# Editing a helical minibinder against a TACK-group peroxiredoxin

Target sequence: MSGKMAIVVFSGTIDKLMAVGVLSSAGAALGMEVQIFATFWGLQSLRKDVAANNTRISKEWEEMKQPMLNIMKEKKAPSWLDLIKQAKNVGNVKIHACAMTFDLFGYKKEDLLDIVDDVVGAGEFLEYAKGADIVLFI

Starting binder sequence: DRELEEEIEEYDREIEEAKRKIKKLQRELRRAEKELEDADDDEKEEYEKEIHKLKVKIILYFLRIVFLFMEIIILAAKLA

Co-folded model of the target and the binder:
Amino acid sequence: MSGKMAIVVFSGTIDKLMAVGVLSSAGAALGMEVQIFATFWGLQSLRKDVAANNTRISKEWEEMKQPMLNIMKEKKAPSWLDLIKQAKNVGNVKIHACAMTFDLFGYKKEDLLDIVDDVVGAGEFLEYAKGADIVLFI
Amino acid sequence: DRELEEEIEEYDREIEEAKRKIKKLQRELRRAEKELEDADDDEKEEYEKEIHKLKVKIILYFLRIVFLFMEIIILAAKLA
């Protein structure tokens, strides 16, 4: 199966990052091209000093936060990051960091996980995303 | 509630089975990757296809585990 999925990742909460992990993994398994644009809090979540210890969750799920985190730790559940890494390992998955966010937050490429492929502007990302069958903003 | 706890235990067993299958597939993947390094040009395509199939199987089991954890989280919230 072929096709293209483009995902803009704005959110940095683990519930939404899990959705990114699931959809990119499913896309990779189906043989899709997956183009990810990480911006703002999505980009912050890909920092080496943030990614593994991120426990932020959407406020609408606040009441479920404690049981979710406890269960994930006790049972060693796959993380959002595990899923994204596996998606890149299986298929054609590219992760692009937002250049504007880089400048705004003062980031350097070495601050980010090795799975981040490049730093691009919104226009450059739209060229990568052109013709996508599925376009998501998370 | 005893029924909810039994359901959680059943999902726990399914998660452990999926984890065992992932570990087995990961071992098979490492062996296939090593064989690819030593393969003649004639053999490379066959090993590359095997490696891809193993990777797809692994990711599908990861997705199954995530789904099973979602079920457990919902049930655990009902017990609390």
């Amino acid at each position: 199966m072929s096709g293209k999925m483009a995902i803009v990742v704005f959110s940095g909460t683990i519930d939404k990052l899990m959705a990114v992990g699931v959809l990119s993994s499913a896309g990779a398994a189906l043989g899709m091209e997956v183009q990810i644009f990480a911006t703002f809090w999505g980009l912050q979540s890909l920092r080496k000093d943030v990614a593994a210890n991120n426990t932020r969750i959407s406020k609408e799920w606040e009441e479920m936060k404690q049981p979710m985190l406890n269960i994930m730790k006790e049972k060693k559940a796959p993380s959002w990051l595990d899923l994204i890494k596996q998606a890149k390992n299986v298929g054609n998955v590219k992760i692009h960091a937002c250049a504007m966010t880089f400048d705004l937050f003062g980031y350097k490429k070495e601050d980010l996980l090795d799975i981040v492929d490049d730093v691009v502007g919104a226009g450059e990302f739209l060229e990568y995303a052109k013709g996508a069958d599925i376009v998501l903003f998370i | 509630d005893r029924e909810l706890e039994e359901e959680i235990e059943e999902y726990d067993r399914e998660i452990e089975e999926a984890k065992r299958k992932i570990k087995k597939l990961q071992r098979e993947l490492r062996r296939a990757e090593k064989e690819l390094e030593d393969a003649d040009d004639d053999e490379k395509e066959e090993y590359e296809k095997e490696i891809h199939k193993l990777k797809v199987k692994i990711i599908l089991y990861f997705l199954r585990i995530v789904f099973l954890f979602m079920e457990i989280i919902i049930l655990a919230a009902k017990l609390a």

The target was a peroxiredoxin from the TACK group of archaea. Its site comprised helical stretches spanning Met18 to Ala29, Met64 to Lys75 and Leu83 to Val90, together with a loop containing Ala77 and Pro78. The 80-residue binder laid its second helix across this surface, while its first helix reached target Lys75.

All structures and all gains or losses in binding were computed, and none was checked experimentally. Each candidate was made from, and compared with, the best design so far, called the working design. Edited positions always belong to the binder.

## I59L and F69M

Together, I59L and F69M were predicted to boost binding, and this candidate became the working design. Leu59 kept the contacts of Ile59 with target Ser25, Gln86 and Val90 but left Ala87. Phe69 had rested on target Lys75, Ala77 and Pro78, whereas Met69 lay against Met72 and Ala77. Flexible methionine may have fitted there better than a rigid ring, although neither edit was tested alone.

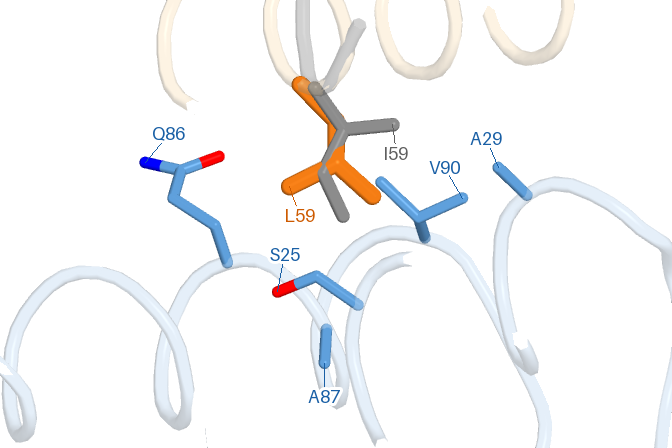
I59L near target Ser25, Gln86 and Val90, with the old side chain gray, the new one orange and target residues blue. Here and below, any dashes link polar atoms that lie close in one sampled model; the text counts only contacts that most of the models share.

## D12Q and V66I

The pairing of D12Q with V66I was expected to hurt badly and was discarded. Asp12 had formed a salt bridge with target Lys75, and Val66 had nestled among target Met18, Pro78 and Leu83. The candidate could not be placed reliably, so lost charge and added bulk were only possible explanations.

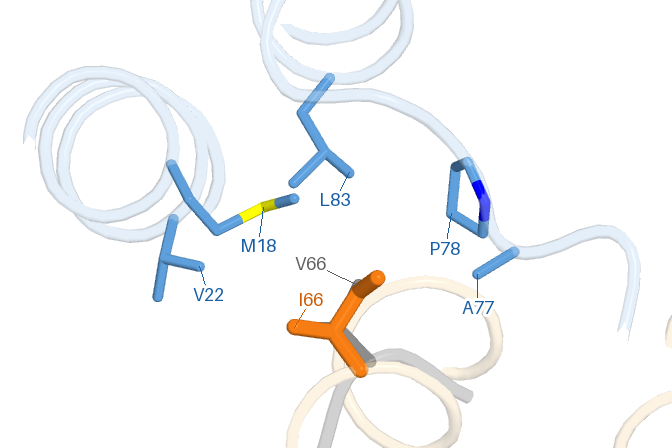
V66I near target Met18, Pro78 and Leu83.

## D12Y and M69L

D12Y with M69L was predicted to be very harmful and was not kept. No dependable binding arrangement emerged. Tyrosine could not preserve the salt bridge to target Lys75, and branched leucine may have fitted less well than methionine against target Met72 and Ala77.

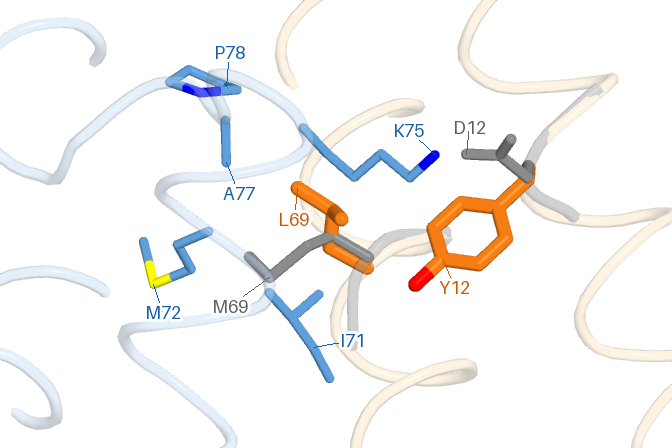
M69L and D12Y near target Met72, Lys75 and Ala77.

## F62S and I73V

F62S and I73V were jointly expected to help, and both entered the working design. Phe62 had covered target Pro78 and Gln86, whereas Ser62 made a hydrogen bond to Gln86. Val73 retained the contacts of Ile73 with target Met68 and Ile71. A small hydroxyl plausibly suited the glutamine amide, but either edit could have supplied the gain.

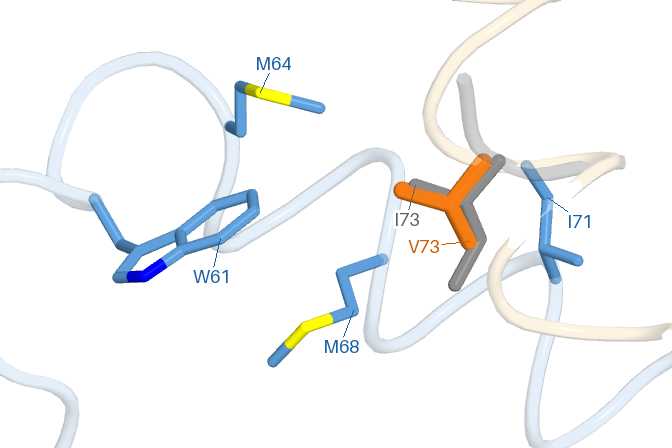
I73V near target Met64, Met68 and Ile71.

## K55S and L63Q

K55S plus L63Q was predicted to diminish binding sharply, so the working design stood. Lys55 had hydrogen-bonded to target Asn89, which the shorter Ser55 only grazed. Gln63 gained a hydrogen bond to the backbone of target Val22 but gave up the leucine's contacts with Ser25 and Leu83. The new bond apparently did not repay these losses.

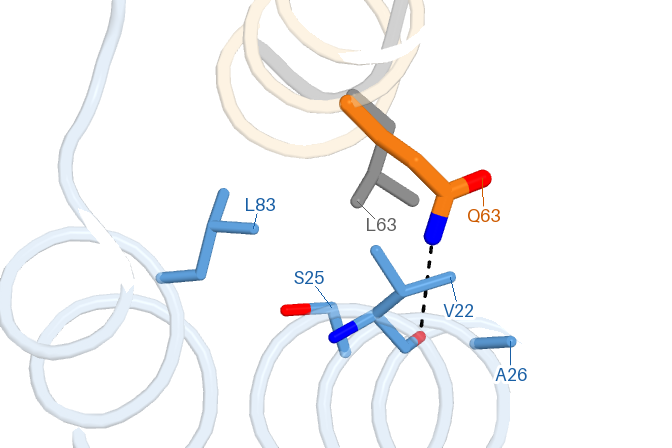
L63Q near target Val22, Ser25 and Leu83.

## V56S and M69Q

Combining V56S and M69Q was expected to hurt greatly, and both were dropped. Val56 had only brushed target Ala29 and Val90, while Met69 by now contacted target Ile71, Met72 and Ala77. A polar amide in that nonpolar patch was a plausible liability, though the model was too uncertain to show it.

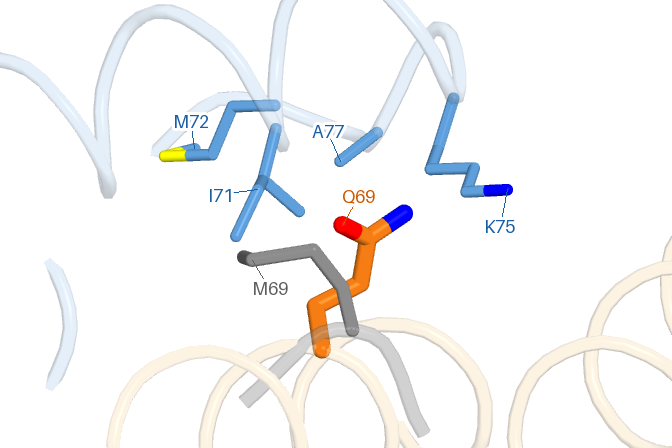
M69Q near target Ile71, Met72 and Ala77.

## D12E and V56E

The candidate with D12E and V56E was rejected after being predicted to be strongly harmful. Its position on the target was unresolved. Glu12 preserved the charge that had paired with target Lys75 but lengthened the side chain, and Glu56 introduced a charge where valine had bordered nonpolar target Ala29 and Val90. Either could have been responsible.

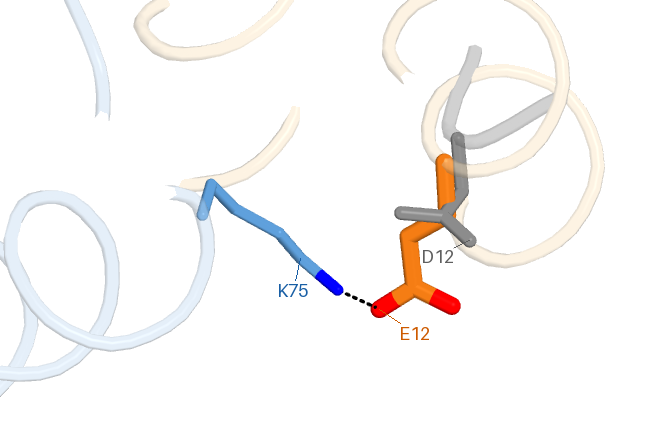
D12E near target Lys75.

## V66E and V73A

V66E and V73A were predicted to diminish binding severely and were set aside. No trustworthy complex was obtained. Glutamate would have brought a charge among target Met18, Pro78 and Leu83, while alanine offered less surface than valine to target Met68 and Ile71.

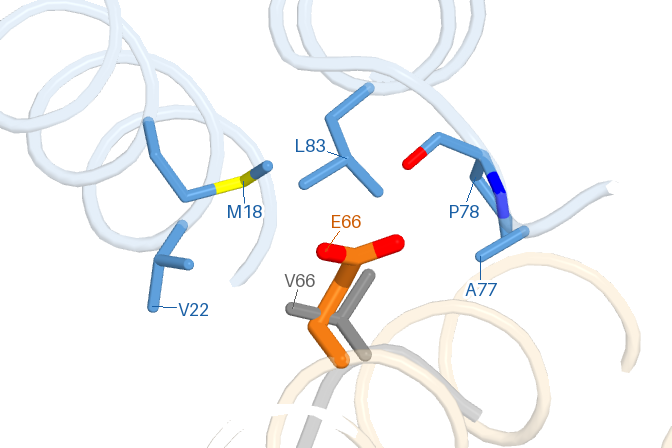
V66E near target Met18, Pro78 and Leu83.

## L60W and A76L

L60W with A76L was predicted to be harmless but brought no clear gain, leaving the working design unchanged. Leu60 had skimmed target Ala29, and Trp60 spread over Ala26, Ala29 and Leu30. Leu76 firmed up the faint contact of binder Ala76 with target Ile71. Why the extra packing did not help was unclear.

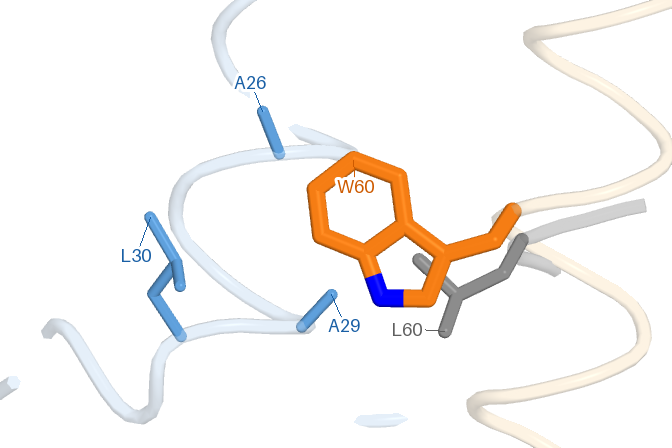
L60W near target Ala26, Ala29 and Leu30.

## I58V and V66D

A large loss followed I58V and V66D, which were predicted to be harmful and were not retained. Position 58 stayed at the fringe of target Gln86. Asp66 still touched target Met18 and Pro78 but lost Leu83, and binder Phe67 left target Val22. The cost of stripping water from a carboxylate in nonpolar surroundings was the likeliest explanation.

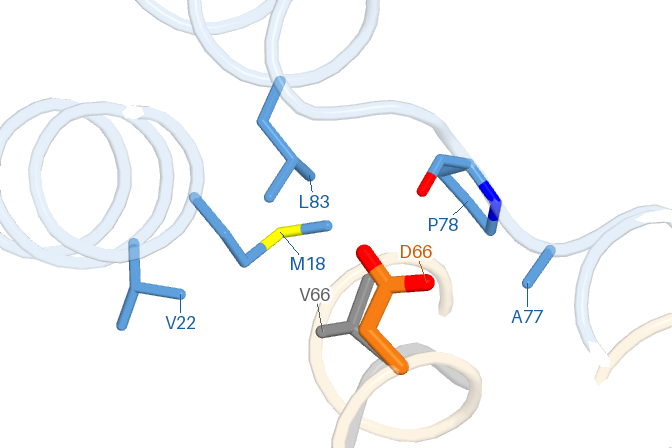
V66D near target Met18, Pro78 and Leu83.

## I58H and S62H

I58H and S62H were expected to hurt and were not adopted. His58, like isoleucine, scarcely reached target Gln86. His62 kept the hydrogen bond to that glutamine and added packing against it and target Pro78. These contacts did not explain the loss, although the earlier gain that accompanied removal of Phe62 also hinted that a small side chain suited this position.

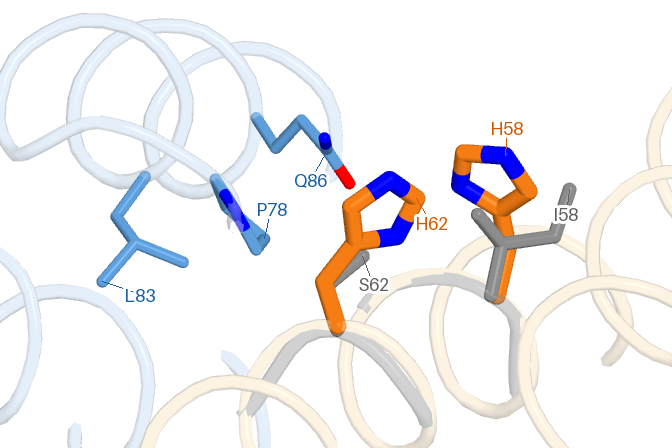
S62H and I58H near target Pro78, Leu83 and Gln86.

## H52N and L59F

H52N together with L59F was predicted to diminish binding markedly and went no further. His52 had lain against target Val90 and hydrogen-bonded to its backbone, and Leu59 had sat among target Ser25, Gln86 and Val90. With no credible docked arrangement, a shortened reach at 52 could not be distinguished from crowding at 59.

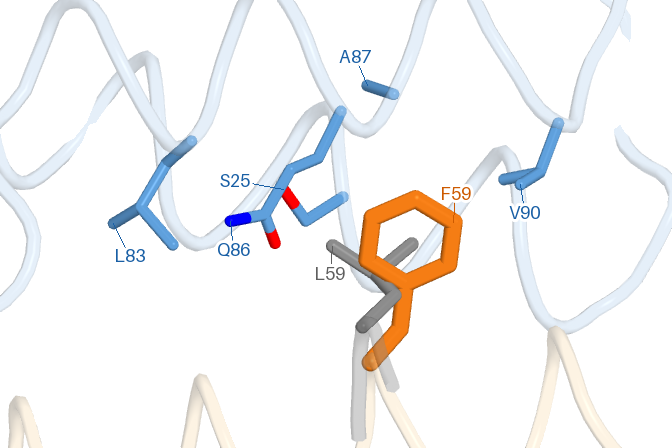
L59F near target Ser25, Gln86 and Val90.

## L63E and M69Y

L63E and M69Y were expected to hurt substantially, and neither was carried forward. The binding geometry was again uncertain. Glutamate put a charge where leucine had met target Val22, Ser25 and Leu83, and tyrosine put a bulky, hydroxyl-bearing ring where methionine had met target Ile71, Met72 and Ala77. Both changes may have disrupted nonpolar packing.

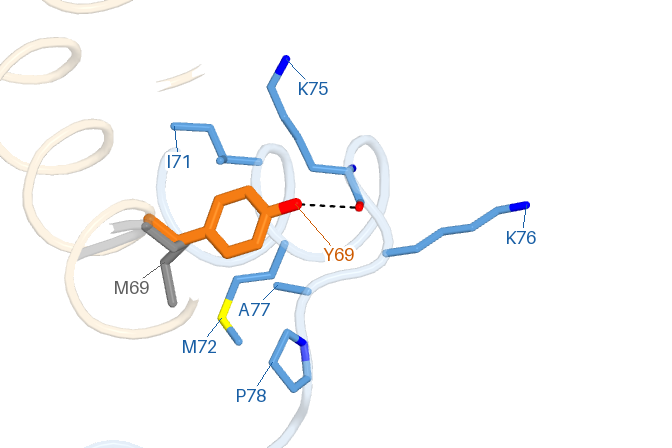
M69Y near target Ile71, Met72 and Ala77.

## I15M and K19L

The I15M and K19L candidate was predicted to be harmful and was passed over. Met15 reached target Ile71 and Lys75, where isoleucine had only glanced off Lys75. Leu19 touched that lysine but could not make the hydrogen bond of Lys19 to its backbone. Binder Glu16 gained a salt bridge to target Lys75, yet binder Val66, Met69 and Val73 lost target Pro78, Ala77 and Ile71, respectively. Those losses may have outweighed the gains.

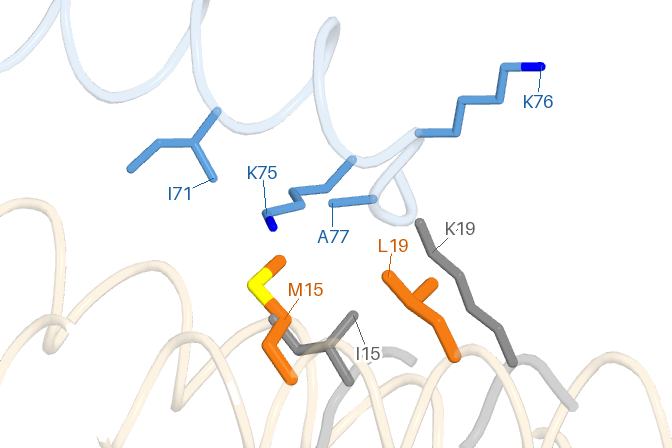
I15M and K19L near target Ile71 and Lys75.

## D12S and I74P

D12S and I74P were predicted to be helpful and were taken into the working design. Ser12 replaced the salt bridge to target Lys75 with a hydrogen bond. Position 74 had no persistent target contact before or after. Binder Ile15, Val56 and Val73 gained packing against target Lys75, Ala29 and Pro67, respectively. Proline often bends a helix and may have adjusted the fit, but its contribution was not isolated.

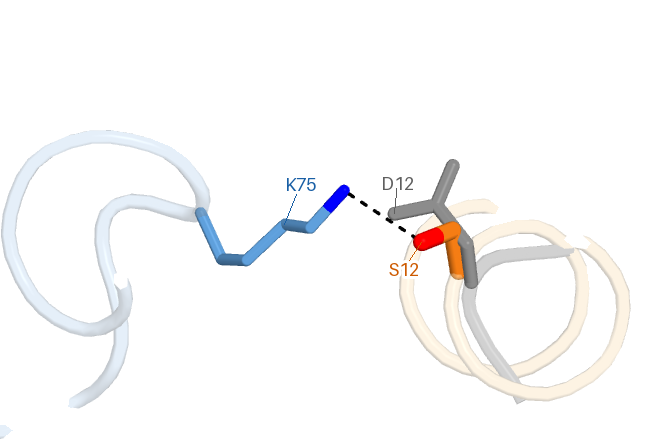
D12S near target Lys75.

## L63T and F67A

L63T with F67A was predicted to be harmless, without improving on the working design, and was not kept. Thr63 left target Val22 and only lightly met Ser25 and Leu83, while Ala67 lost the phenylalanine's contact with Val22. New contacts of binder Leu60 with target Ala29 and binder Val73 with target Met64 may have compensated, although other contacts also slipped.

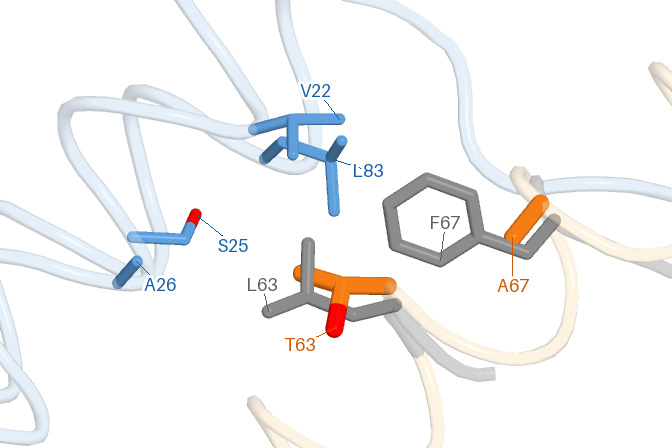
L63T and F67A near target Val22, Ser25 and Leu83.

## L63T and V66S

Paired with V66S, L63T was predicted to diminish binding, and the candidate was discarded. Thr63 kept only target Val22, and Ser66 made just marginal contact with target Met18 and Pro78, which valine had covered. Because L63T had been tolerated alongside F67A, the loss of nonpolar surface at 66 was the more likely cause.

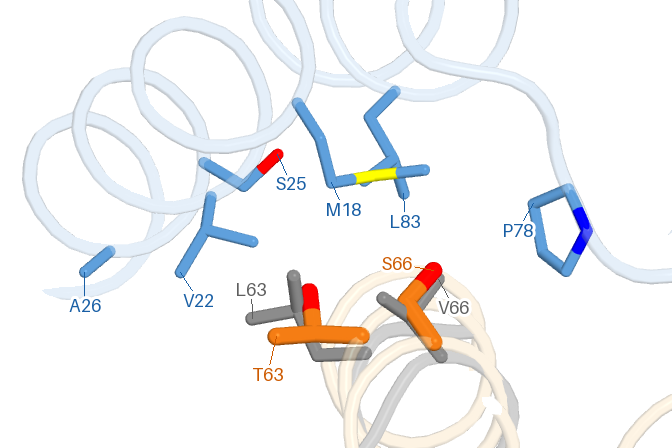
L63T and V66S near target Met18, Val22, Pro78 and Leu83.

## The final design

The best design carried D12S, I59L, F62S, F69M, I73V and I74P. It was predicted to bind far better than the starting design, with a confidently modelled interface.

Final binder sequence: DRELEEEIEEYSREIEEAKRKIKKLQRELRRAEKELEDADDDEKEEYEKEIHKLKVKILLYSLRIVFLMMEIVPLAAKLA

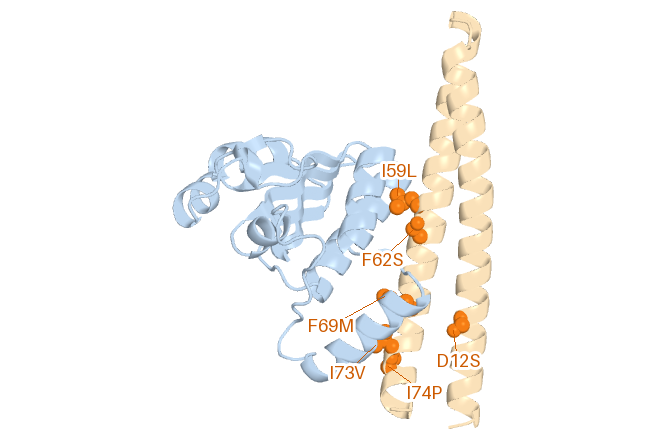
The final complex, with the target pale blue, the binder pale orange and side chains that differ from the start shown as orange spheres.

## What the target favored

The predictions favored moderately sized nonpolar side chains along the second helix: Leu59 against target Ser25, Gln86 and Val90; Val66 against target Met18 and Pro78; Met69 against target Ile71, Met72 and Ala77; and Val73 against target Pro67, Met68 and Ile71. Leu63 covered target Val22 and Leu83, although threonine was tolerated there in one pairing.

Around this core, the favored design placed hydrogen-bonding side chains. Binder Ser12 and Lys19 engaged target Lys75, while binder His52, Lys55 and Ser62 engaged target Val90, Asn89 and Gln86, respectively. A salt bridge from position 12 was dispensable.

Since edits came in pairs, the cautions apply to individual residues only by inference. The predictions disfavored candidates with charges at 56, 63 or 66, glutamine at 63 or 69, or side chains larger than aspartate at 12. Every replacement of Val66 or Met69, even a conservative one, accompanied a predicted loss, as did phenylalanine at 59 and histidine at 62. Added bulk at 60 and 76 made more contact but brought no predicted benefit.